Designing an antibody Fv against a Flavonifractor Spo0A domain

The target is the sporulation initiation factor Spo0A C-terminal domain-containing protein from Flavonifractor, possibly just one domain of it: MEIAARLRQLGFPSNYVGFPYLACAISLVQTEPEYLYQVFKCLYPAVATAFQTSAACVERDIRTLLCAYWRSGGQPLLQAISPRPLTARPTVSELIALLSGYFQDVGDL

The starting Fv, numbered sequentially along each of VH and VL, is: VH: EVQLVESGGGLVQPGGSLRLSCAASGFYIEYHAIHWVRQAPGKGLEWVGWILASIGMKDYADSVKGRFTISADTSKNTAYLQMNSLRAEDTAVYYCARPMSIRGYWGQGTLVTVSS VL: DIQMTQSPSSLSASVGDRVTITCRASQDVSDSLAWYQQKPGKAPKLLIYSADNLESGVPSRFSGSGSGTDFTLTISSLQPEDFATYYCQQYFFYPLTFGQGTKVEIK

A model of the two together, with the target as the first chain:
Amino acid sequence: MEIAARLRQLGFPSNYVGFPYLACAISLVQTEPEYLYQVFKCLYPAVATAFQTSAACVERDIRTLLCAYWRSGGQPLLQAISPRPLTARPTVSELIALLSGYFQDVGDL
Amino acid sequence: EVQLVESGGGLVQPGGSLRLSCAASGFYIEYHAIHWVRQAPGKGLEWVGWILASIGMKDYADSVKGRFTISADTSKNTAYLQMNSLRAEDTAVYYCARPMSIRGYWGQGTLVTVSS
Amino acid sequence: DIQMTQSPSSLSASVGDRVTITCRASQDVSDSLAWYQQKPGKAPKLLIYSADNLESGVPSRFSGSGSGTDFTLTISSLQPEDFATYYCQQYFFYPLTFGQGTKVEIK
Repeated sequence: MEIAARLRQLGFPSNYVGFPYLACAISLVQTEPEYLYQVFKCLYPAVATAFQTSAACVERDIRTLLCAYWRSGGQPLLQAISPRPLTARPTVSELIALLSGYFQDVGDL
Repeated sequence: EVQLVESGGGLVQPGGSLRLSCAASGFYIEYHAIHWVRQAPGKGLEWVGWILASIGMKDYADSVKGRFTISADTSKNTAYLQMNSLRAEDTAVYYCARPMSIRGYWGQGTLVTVSS
Repeated sequence: DIQMTQSPSSLSASVGDRVTITCRASQDVSDSLAWYQQKPGKAPKLLIYSADNLESGVPSRFSGSGSGTDFTLTISSLQPEDFATYYCQQYFFYPLTFGQGTKVEIK
């Protein structure tokens, strides 16, 4: 199952421009997990290059998507797939790490 | 230098099919989102859809969904717009573009005329 | 879908005039707003991105402002090469949408 289809199944709104940025970021992390250690220097610039935008715009637009998701009642679904309790809305990098880990585990089955 | 060149436009009857090509040079289309935008004669611009080949993502405007398919052949560095079940309303100049927030590269367009 | 409404639809102006074009989005699109210039028979050319950032190689007489739903393109002193049609475009939500265009003609 493609990353975008999995994100839609979790209820992420696909009309936000941050949606393809998030999908791209997860794809990169699944190929190269070390992106998670240098998100601003490596991950976001790589996504930004693919979409001809800036790393700052990538982070902001994914954050906007996450805020919309959280506001629309996405917390229980995200908590259900999280290996740890979510006491607050995750950061963009925490979201990417959480989703990339979950999608990897499901794909390994 | 970055260039995008559209080809494959022409005259086609309603209900027919046509495939447009967007040949890219100066960059690899596999790693860059490519958009299709059209403009009916004397009218404004309309977004048609996009593809990012590296992650297998694409999307379409509602007006063309189910009839048009965007694809890419990364070995030829070329994107395609397959247009099926064409209607008179699809008559337009079709552009391929990298119309992102920082750099906008557009081809010169190819005319598609759908007429009996 | 986000509707983009430009005002005016057309205008006539003289070389040296200050020209202002407005664009209104039906929903908040943050600063994810671009302005394009198009001359007859040519592809659109990007002028402004992120509402107020000038694209490389675009003359400084062009400027953009606004955020949220209300945006403005200003040409401080109109030049002969500026007679064209101008489009705003939001890129905050899919589908990406354009304004209907503003034609700037010589008086």

All structures and effects on binding described here are computational predictions, not measurements.

The first candidate combines VH E30R with VL Y91N, and the modelled interaction gets stronger. VH position 30, in CDR-H1, has no stable contact with the target as glutamate or arginine. VL position 91, in CDR-L3, only grazes target V17 before and after. The contacts do not explain the gain, and neither edit can be credited alone. Both are carried forward.

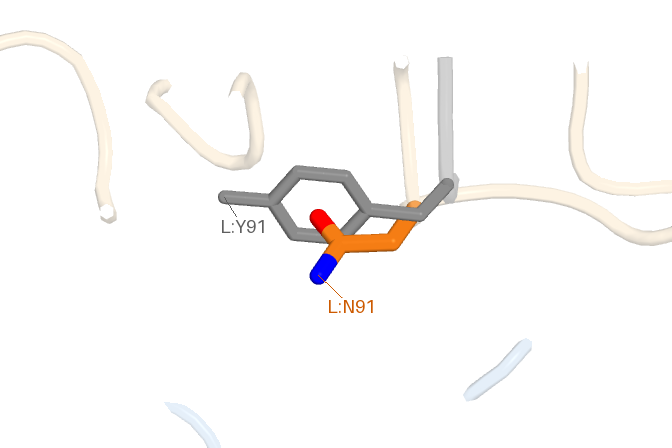
VL Y91N, with no target residue near enough to draw; in the close-ups the old side chain is gray, the new one orange and target residues blue. Here and below, any dashes link polar atoms that lie close in one sampled model; a bond that most other predictions lack is treated as absent in the text.

Next comes VL Y94F, which strengthens the modelled interaction. This CDR-L3 residue keeps its backbone hydrogen bond to target N15 and its packing against N15, V17 and P20, and now also lies against target Y16. Phenylalanine is tyrosine without the hydroxyl, so a reasonable inference is that this partly nonpolar patch prefers a ring with no polar tip to accommodate. The edit is kept.

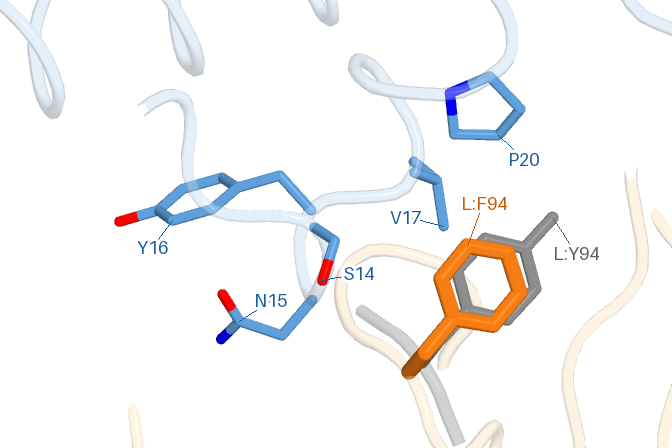
VL Y94F beside target S14, N15, Y16, V17 and P20.

With VH I55R and VL N91D, the modelled interaction becomes much weaker. VH I55, in CDR-H2, had rested on target A23 and C24, while VL N91 had only brushed target V17. The candidate has no reliably predicted pose, so its new contacts are unknown. A long, charged arginine seems a poor match for that small hydrophobic helix surface, but the new aspartate could also contribute. Both edits are dropped.

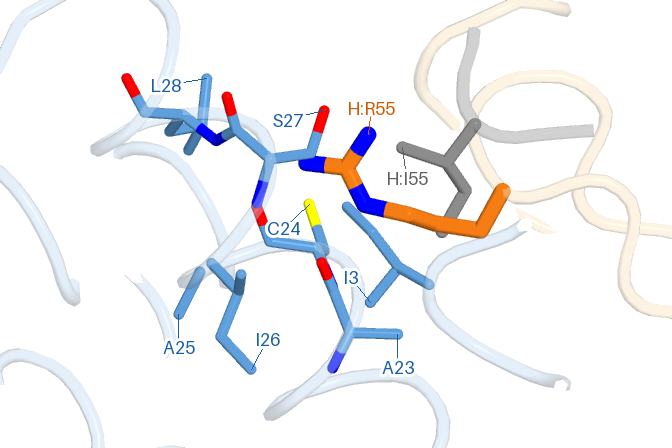
VH I55R, laid onto the earlier design's pose, with target I3 and A23 through L28.

VL F92L leaves the modelled interaction about the same. In CDR-L3, leucine makes the same backbone hydrogen bond to target V17 as phenylalanine and likewise packs against target T64. A backbone bond does not require a particular side chain, and an aliphatic group apparently covers the threonine as well as a ring does. The best design so far keeps F92.

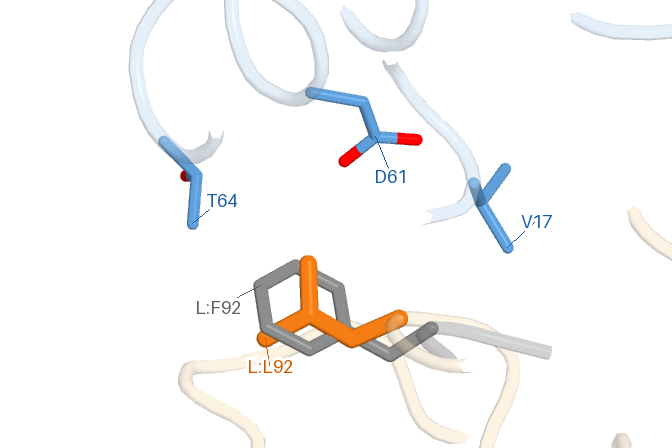
VL F92L with target V17, D61 and T64.

Pairing VH P99G with VL F92L gives a stronger modelled interaction. VL L92 again preserves the contacts with target V17 and T64, and since it made little difference alone, the gain probably comes from the glycine. Yet contact is lost there: VH P99, in CDR-H3, packed against target F51 and Q52, which glycine hardly reaches. Perhaps removing proline's rigid ring lets the loop settle more comfortably. Both edits join the best design so far.

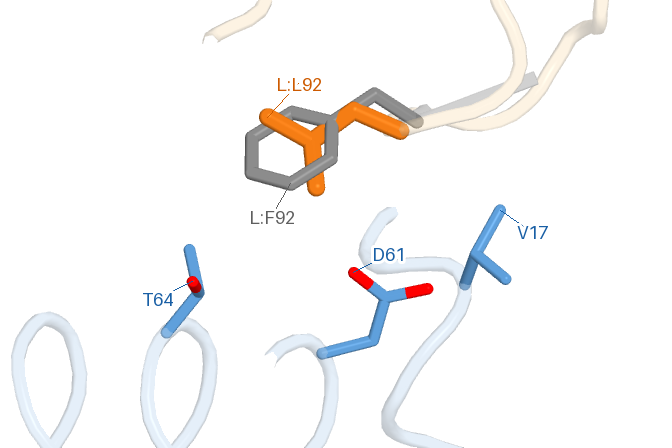
VL F92L among target V17, D61 and T64.

The candidate VH H32D/A33L weakens the modelled interaction sharply. In CDR-H1, H32 had packed against target T49 and hydrogen bonded to both its backbone and target Q52; aspartate retains only the bond to Q52. VH L33 keeps alanine's backbone bond to target A50 and its contact with F51.

The effects also spread. VH W50 loses its packing on target F51 and VH I102 its backbone bond to Q52, although VH M100 gains a backbone bond to F51. Losing the histidine ring, crowding by leucine, or both may shift the fit. Neither edit is kept.

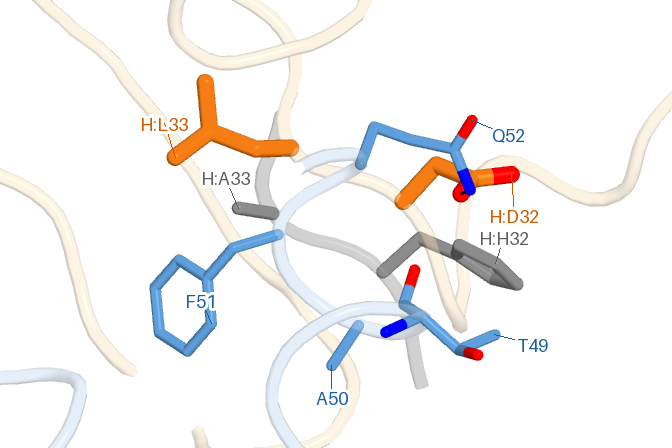
VH H32D/A33L with target T49, A50, F51 and Q52.

For VH G56S/I102K/R103D, the modelled interaction comes out stronger. Position 56, in CDR-H2, stays at the fringe of target E2, and position 103, in CDR-H3, at the fringe of target Q52. VH K102 retains the backbone bond to Q52 and the packing on T53, but gives up isoleucine's contact with S54. Lysine may suit this polar loop, yet no new contact accounts for the gain and no edit is isolated. All three are carried forward.

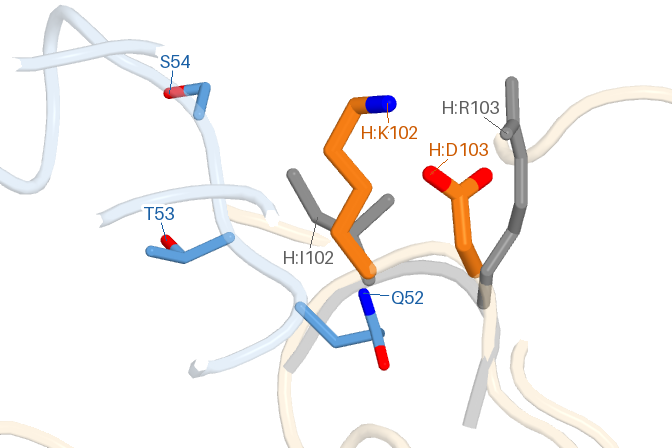
VH I102K/R103D next to target Q52, T53 and S54.

Combining VH R98E/D103R with VL F94D makes the modelled interaction far weaker, and no dependable pose is predicted. Previously VH R98, in CDR-H3, lay against target Q52, VH D103 scarcely met it, and VL F94 covered target N15, Y16, V17 and P20. Putting a carboxylate on that patch is a plausible cause, but the two charge reversals in VH cannot be excluded. The candidate is set aside.

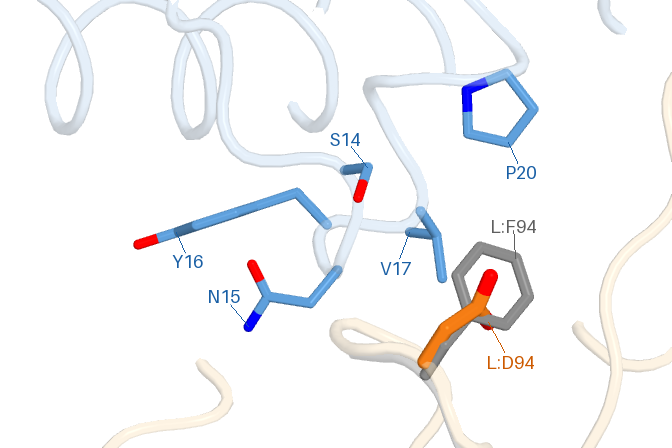
VL F94D with target S14, N15, Y16, V17 and P20.

VH G99A together with VL F94I yields a much weaker modelled interaction. VH A99 packs against target Q52, which glycine only skimmed, and VL I94 keeps the backbone bond and all of phenylalanine's packing partners. The contacts alone do not explain the loss. A branched side chain may fit less well than a flat ring, or CDR-H3 may need glycine's freedom; touching the same residues does not guarantee the same fit. Neither edit is retained.

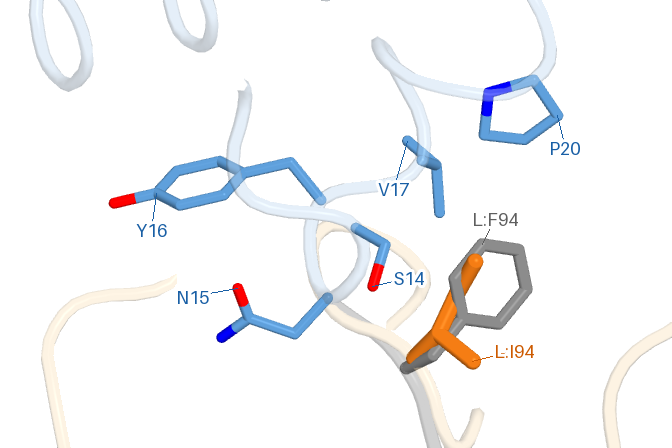
VL F94I against target S14, N15, Y16, V17 and P20.

When the edits are VL N91M/F94N, the modelled interaction weakens greatly. Methionine at 91 remains marginal to target V17. Asparagine at 94 holds the backbone bond to target N15 but loses the packing on N15, Y16, V17 and P20. VL F93 picks up contact with target N15, while VH K102 loses contact with T53. A small polar amide probably cannot replace the ring, though methionine's share is unknown. Both edits are discarded.

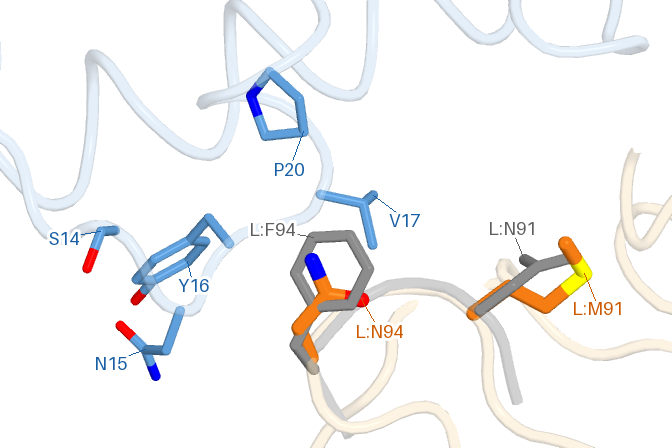
VL N91M/F94N with target S14, N15, Y16, V17 and P20.

VL S32V/L92N/F94Y also leaves the modelled interaction much weaker. In CDR-L1, S32 had hydrogen bonded to target R60; valine has no hydroxyl and only grazes R60 and D61. VL N92 keeps the backbone bond to target V17 but no longer packs on T64. VL Y94 keeps its backbone bond and still covers target V17 and P20, but loses packing on N15 and Y16. Tyrosine has already proved less favorable here, and the other losses may add to that. None of the edits is kept.

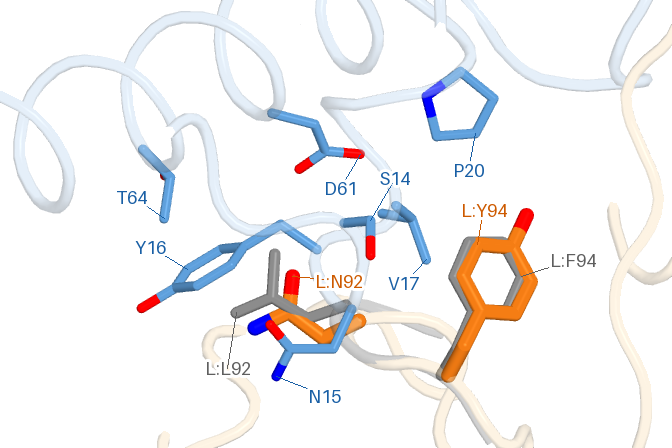
VL L92N/F94Y with target S14 through V17, P20, D61 and T64.

On its own, VL F94R produces a far weaker modelled interaction. The backbone bond to target N15 survives, but the packing on N15, Y16, V17 and P20 disappears. With only one edit, the loss can be assigned to this side chain. A flexible, charged arginine appears unable to replace a compact hydrophobic ring, and the backbone bond is not enough. F94 stays.

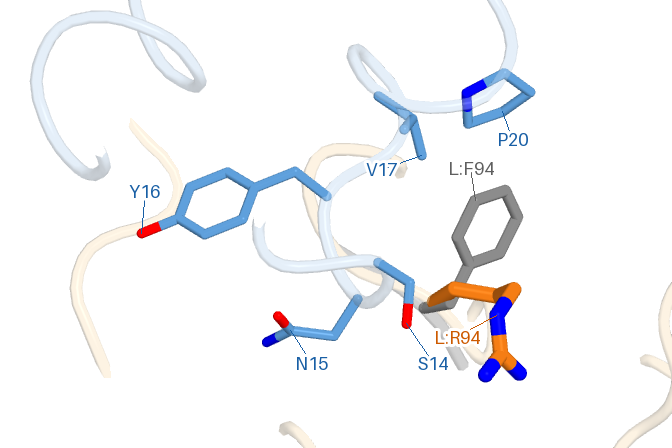
VL F94R near target S14, N15, Y16, V17 and P20.

The modelled interaction is essentially unchanged by VH K102R. Arginine preserves the backbone bond to target Q52 and the packing on T53, and adds packing on Q52. Elsewhere, VH S101 gains contact with target T53 and VL L92 loses contact with T64. Either long, basic side chain seems acceptable along this polar loop, and the best design so far keeps lysine.

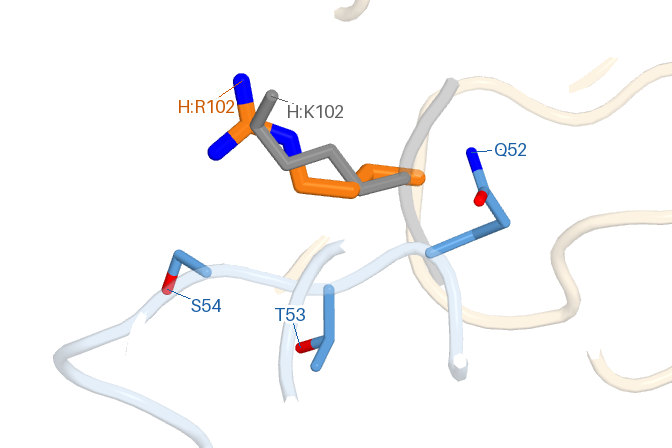
VH K102R alongside target Q52, T53 and S54.

With VL S32L/L92N/F94H comes a large weakening of the modelled interaction. VL L32 trades the hydrogen bond to target R60 for packing against D61, an unpromising partner for a hydrophobic group. VL N92 again loses target T64 while keeping its backbone bond. VL H94 retains only the backbone bond to target N15, which suggests that a smaller, more polar ring cannot stand in for phenylalanine. The loss cannot be divided among the edits, and all are dropped.

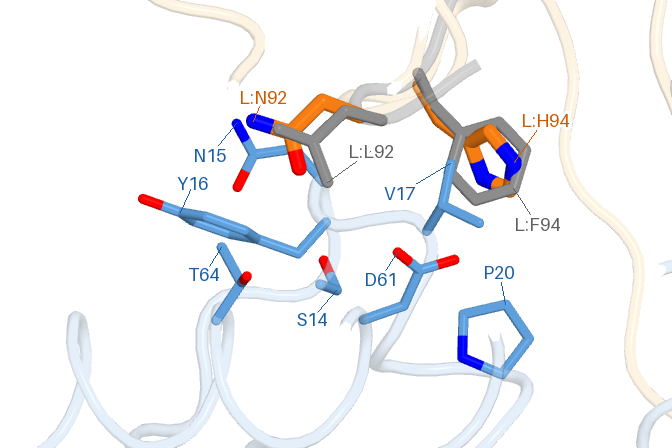
VL L92N/F94H with target S14 through V17, P20, D61 and T64.

VH Y28S with VL V29I makes no appreciable difference to the modelled interaction. These positions, in CDR-H1 and CDR-L1, have no lasting contact with the target before or after. Belonging to a CDR does not necessarily put a residue in the interface. The edits are not adopted.

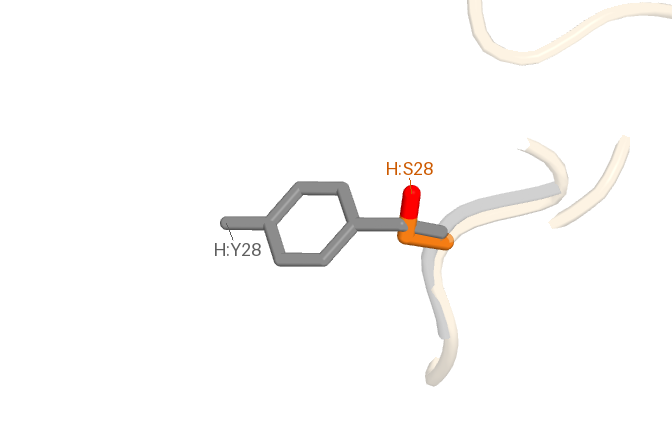
VH Y28S, with no target residue close enough to draw.

After VL N53S, the modelled interaction holds roughly steady. Neither asparagine nor serine at this CDR-L2 position engages the target consistently, so exchanging one small polar group for another probably has little to affect. N53 remains.

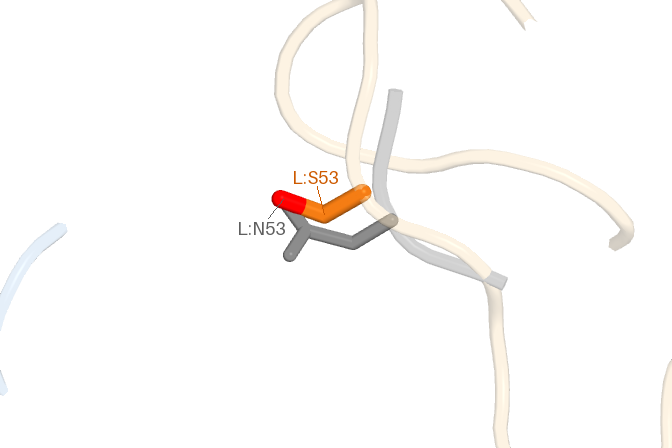
VL N53S, with no target residue near enough to be shown.

The candidate VH K58S with VL S30L has about the same modelled interaction as the best design so far. VH position 58, in CDR-H2, has no stable target contact either way. VL S30, in CDR-L1, grazed target R60; leucine grazes both R60 and T64, while VL L92 loses its packing on T64. Extra bulk at this edge seems to add nothing, and neither edit is taken up.

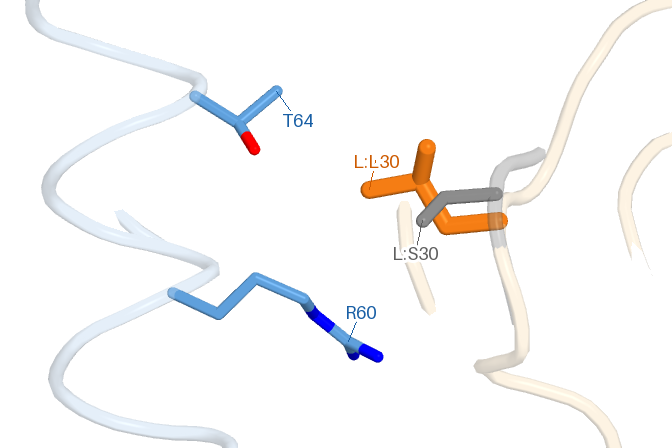
VL S30L with target R60 and T64.

The best design overall comes from the seventh candidate and carries VH E30R/G56S/P99G/I102K/R103D and VL Y91N/F92L/Y94F. Its interface is confidently predicted, and its modelled interaction is much stronger than that of the starting design.

Its sequence is: VH: EVQLVESGGGLVQPGGSLRLSCAASGFYIRYHAIHWVRQAPGKGLEWVGWILASISMKDYADSVKGRFTISADTSKNTAYLQMNSLRAEDTAVYYCARGMSKDGYWGQGTLVTVSS VL: DIQMTQSPSSLSASVGDRVTITCRASQDVSDSLAWYQQKPGKAPKLLIYSADNLESGVPSRFSGSGSGTDFTLTISSLQPEDFATYYCQQNLFFPLTFGQGTKVEIK

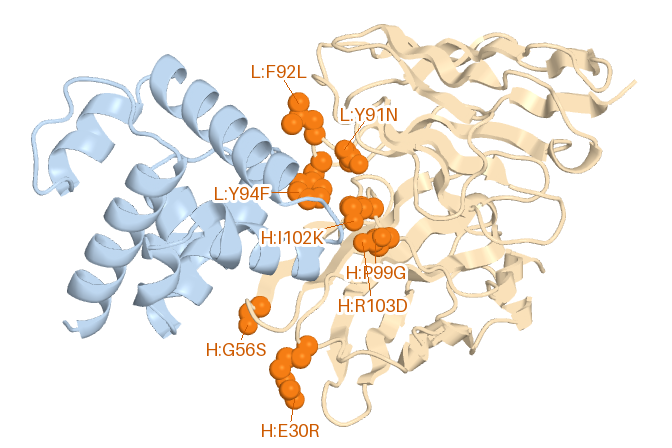
The whole final complex, with the target pale blue, the binder pale orange and side chains that differ from the start as orange spheres.

The predictions most clearly favor phenylalanine at VL 94, covering target N15, Y16, V17 and P20 while its backbone bonds to N15. Tyrosine there is less favorable and arginine much less so, and the other replacements appear only in much weaker combinations. Nearby, VL 92 bonds through its backbone to target V17 and accepts leucine or phenylalanine against T64, while VL F93 rests on Y16. Target R60 is met by polar partners, a salt bridge from VL D31 and a hydrogen bond from VL S32.

In VH, the favored design places hydrophobic W50, L52, I55 and M57 over target A4, F19, P20, C24 and F51. Target T49 through T53 is held by the VH H32 ring, a small A33, R98 and the backbone of position 102, where lysine and arginine serve about equally. Glycine appears preferable at VH 99.

Above all, the predictions argue against giving up the nonpolar ring at VL 94. More tentatively, since these edits came in combinations, they disfavor charge at VH 55, acids at VH 32 and 98, bulk at VH 33, asparagine at VL 92 and hydrophobic replacements for VL S32.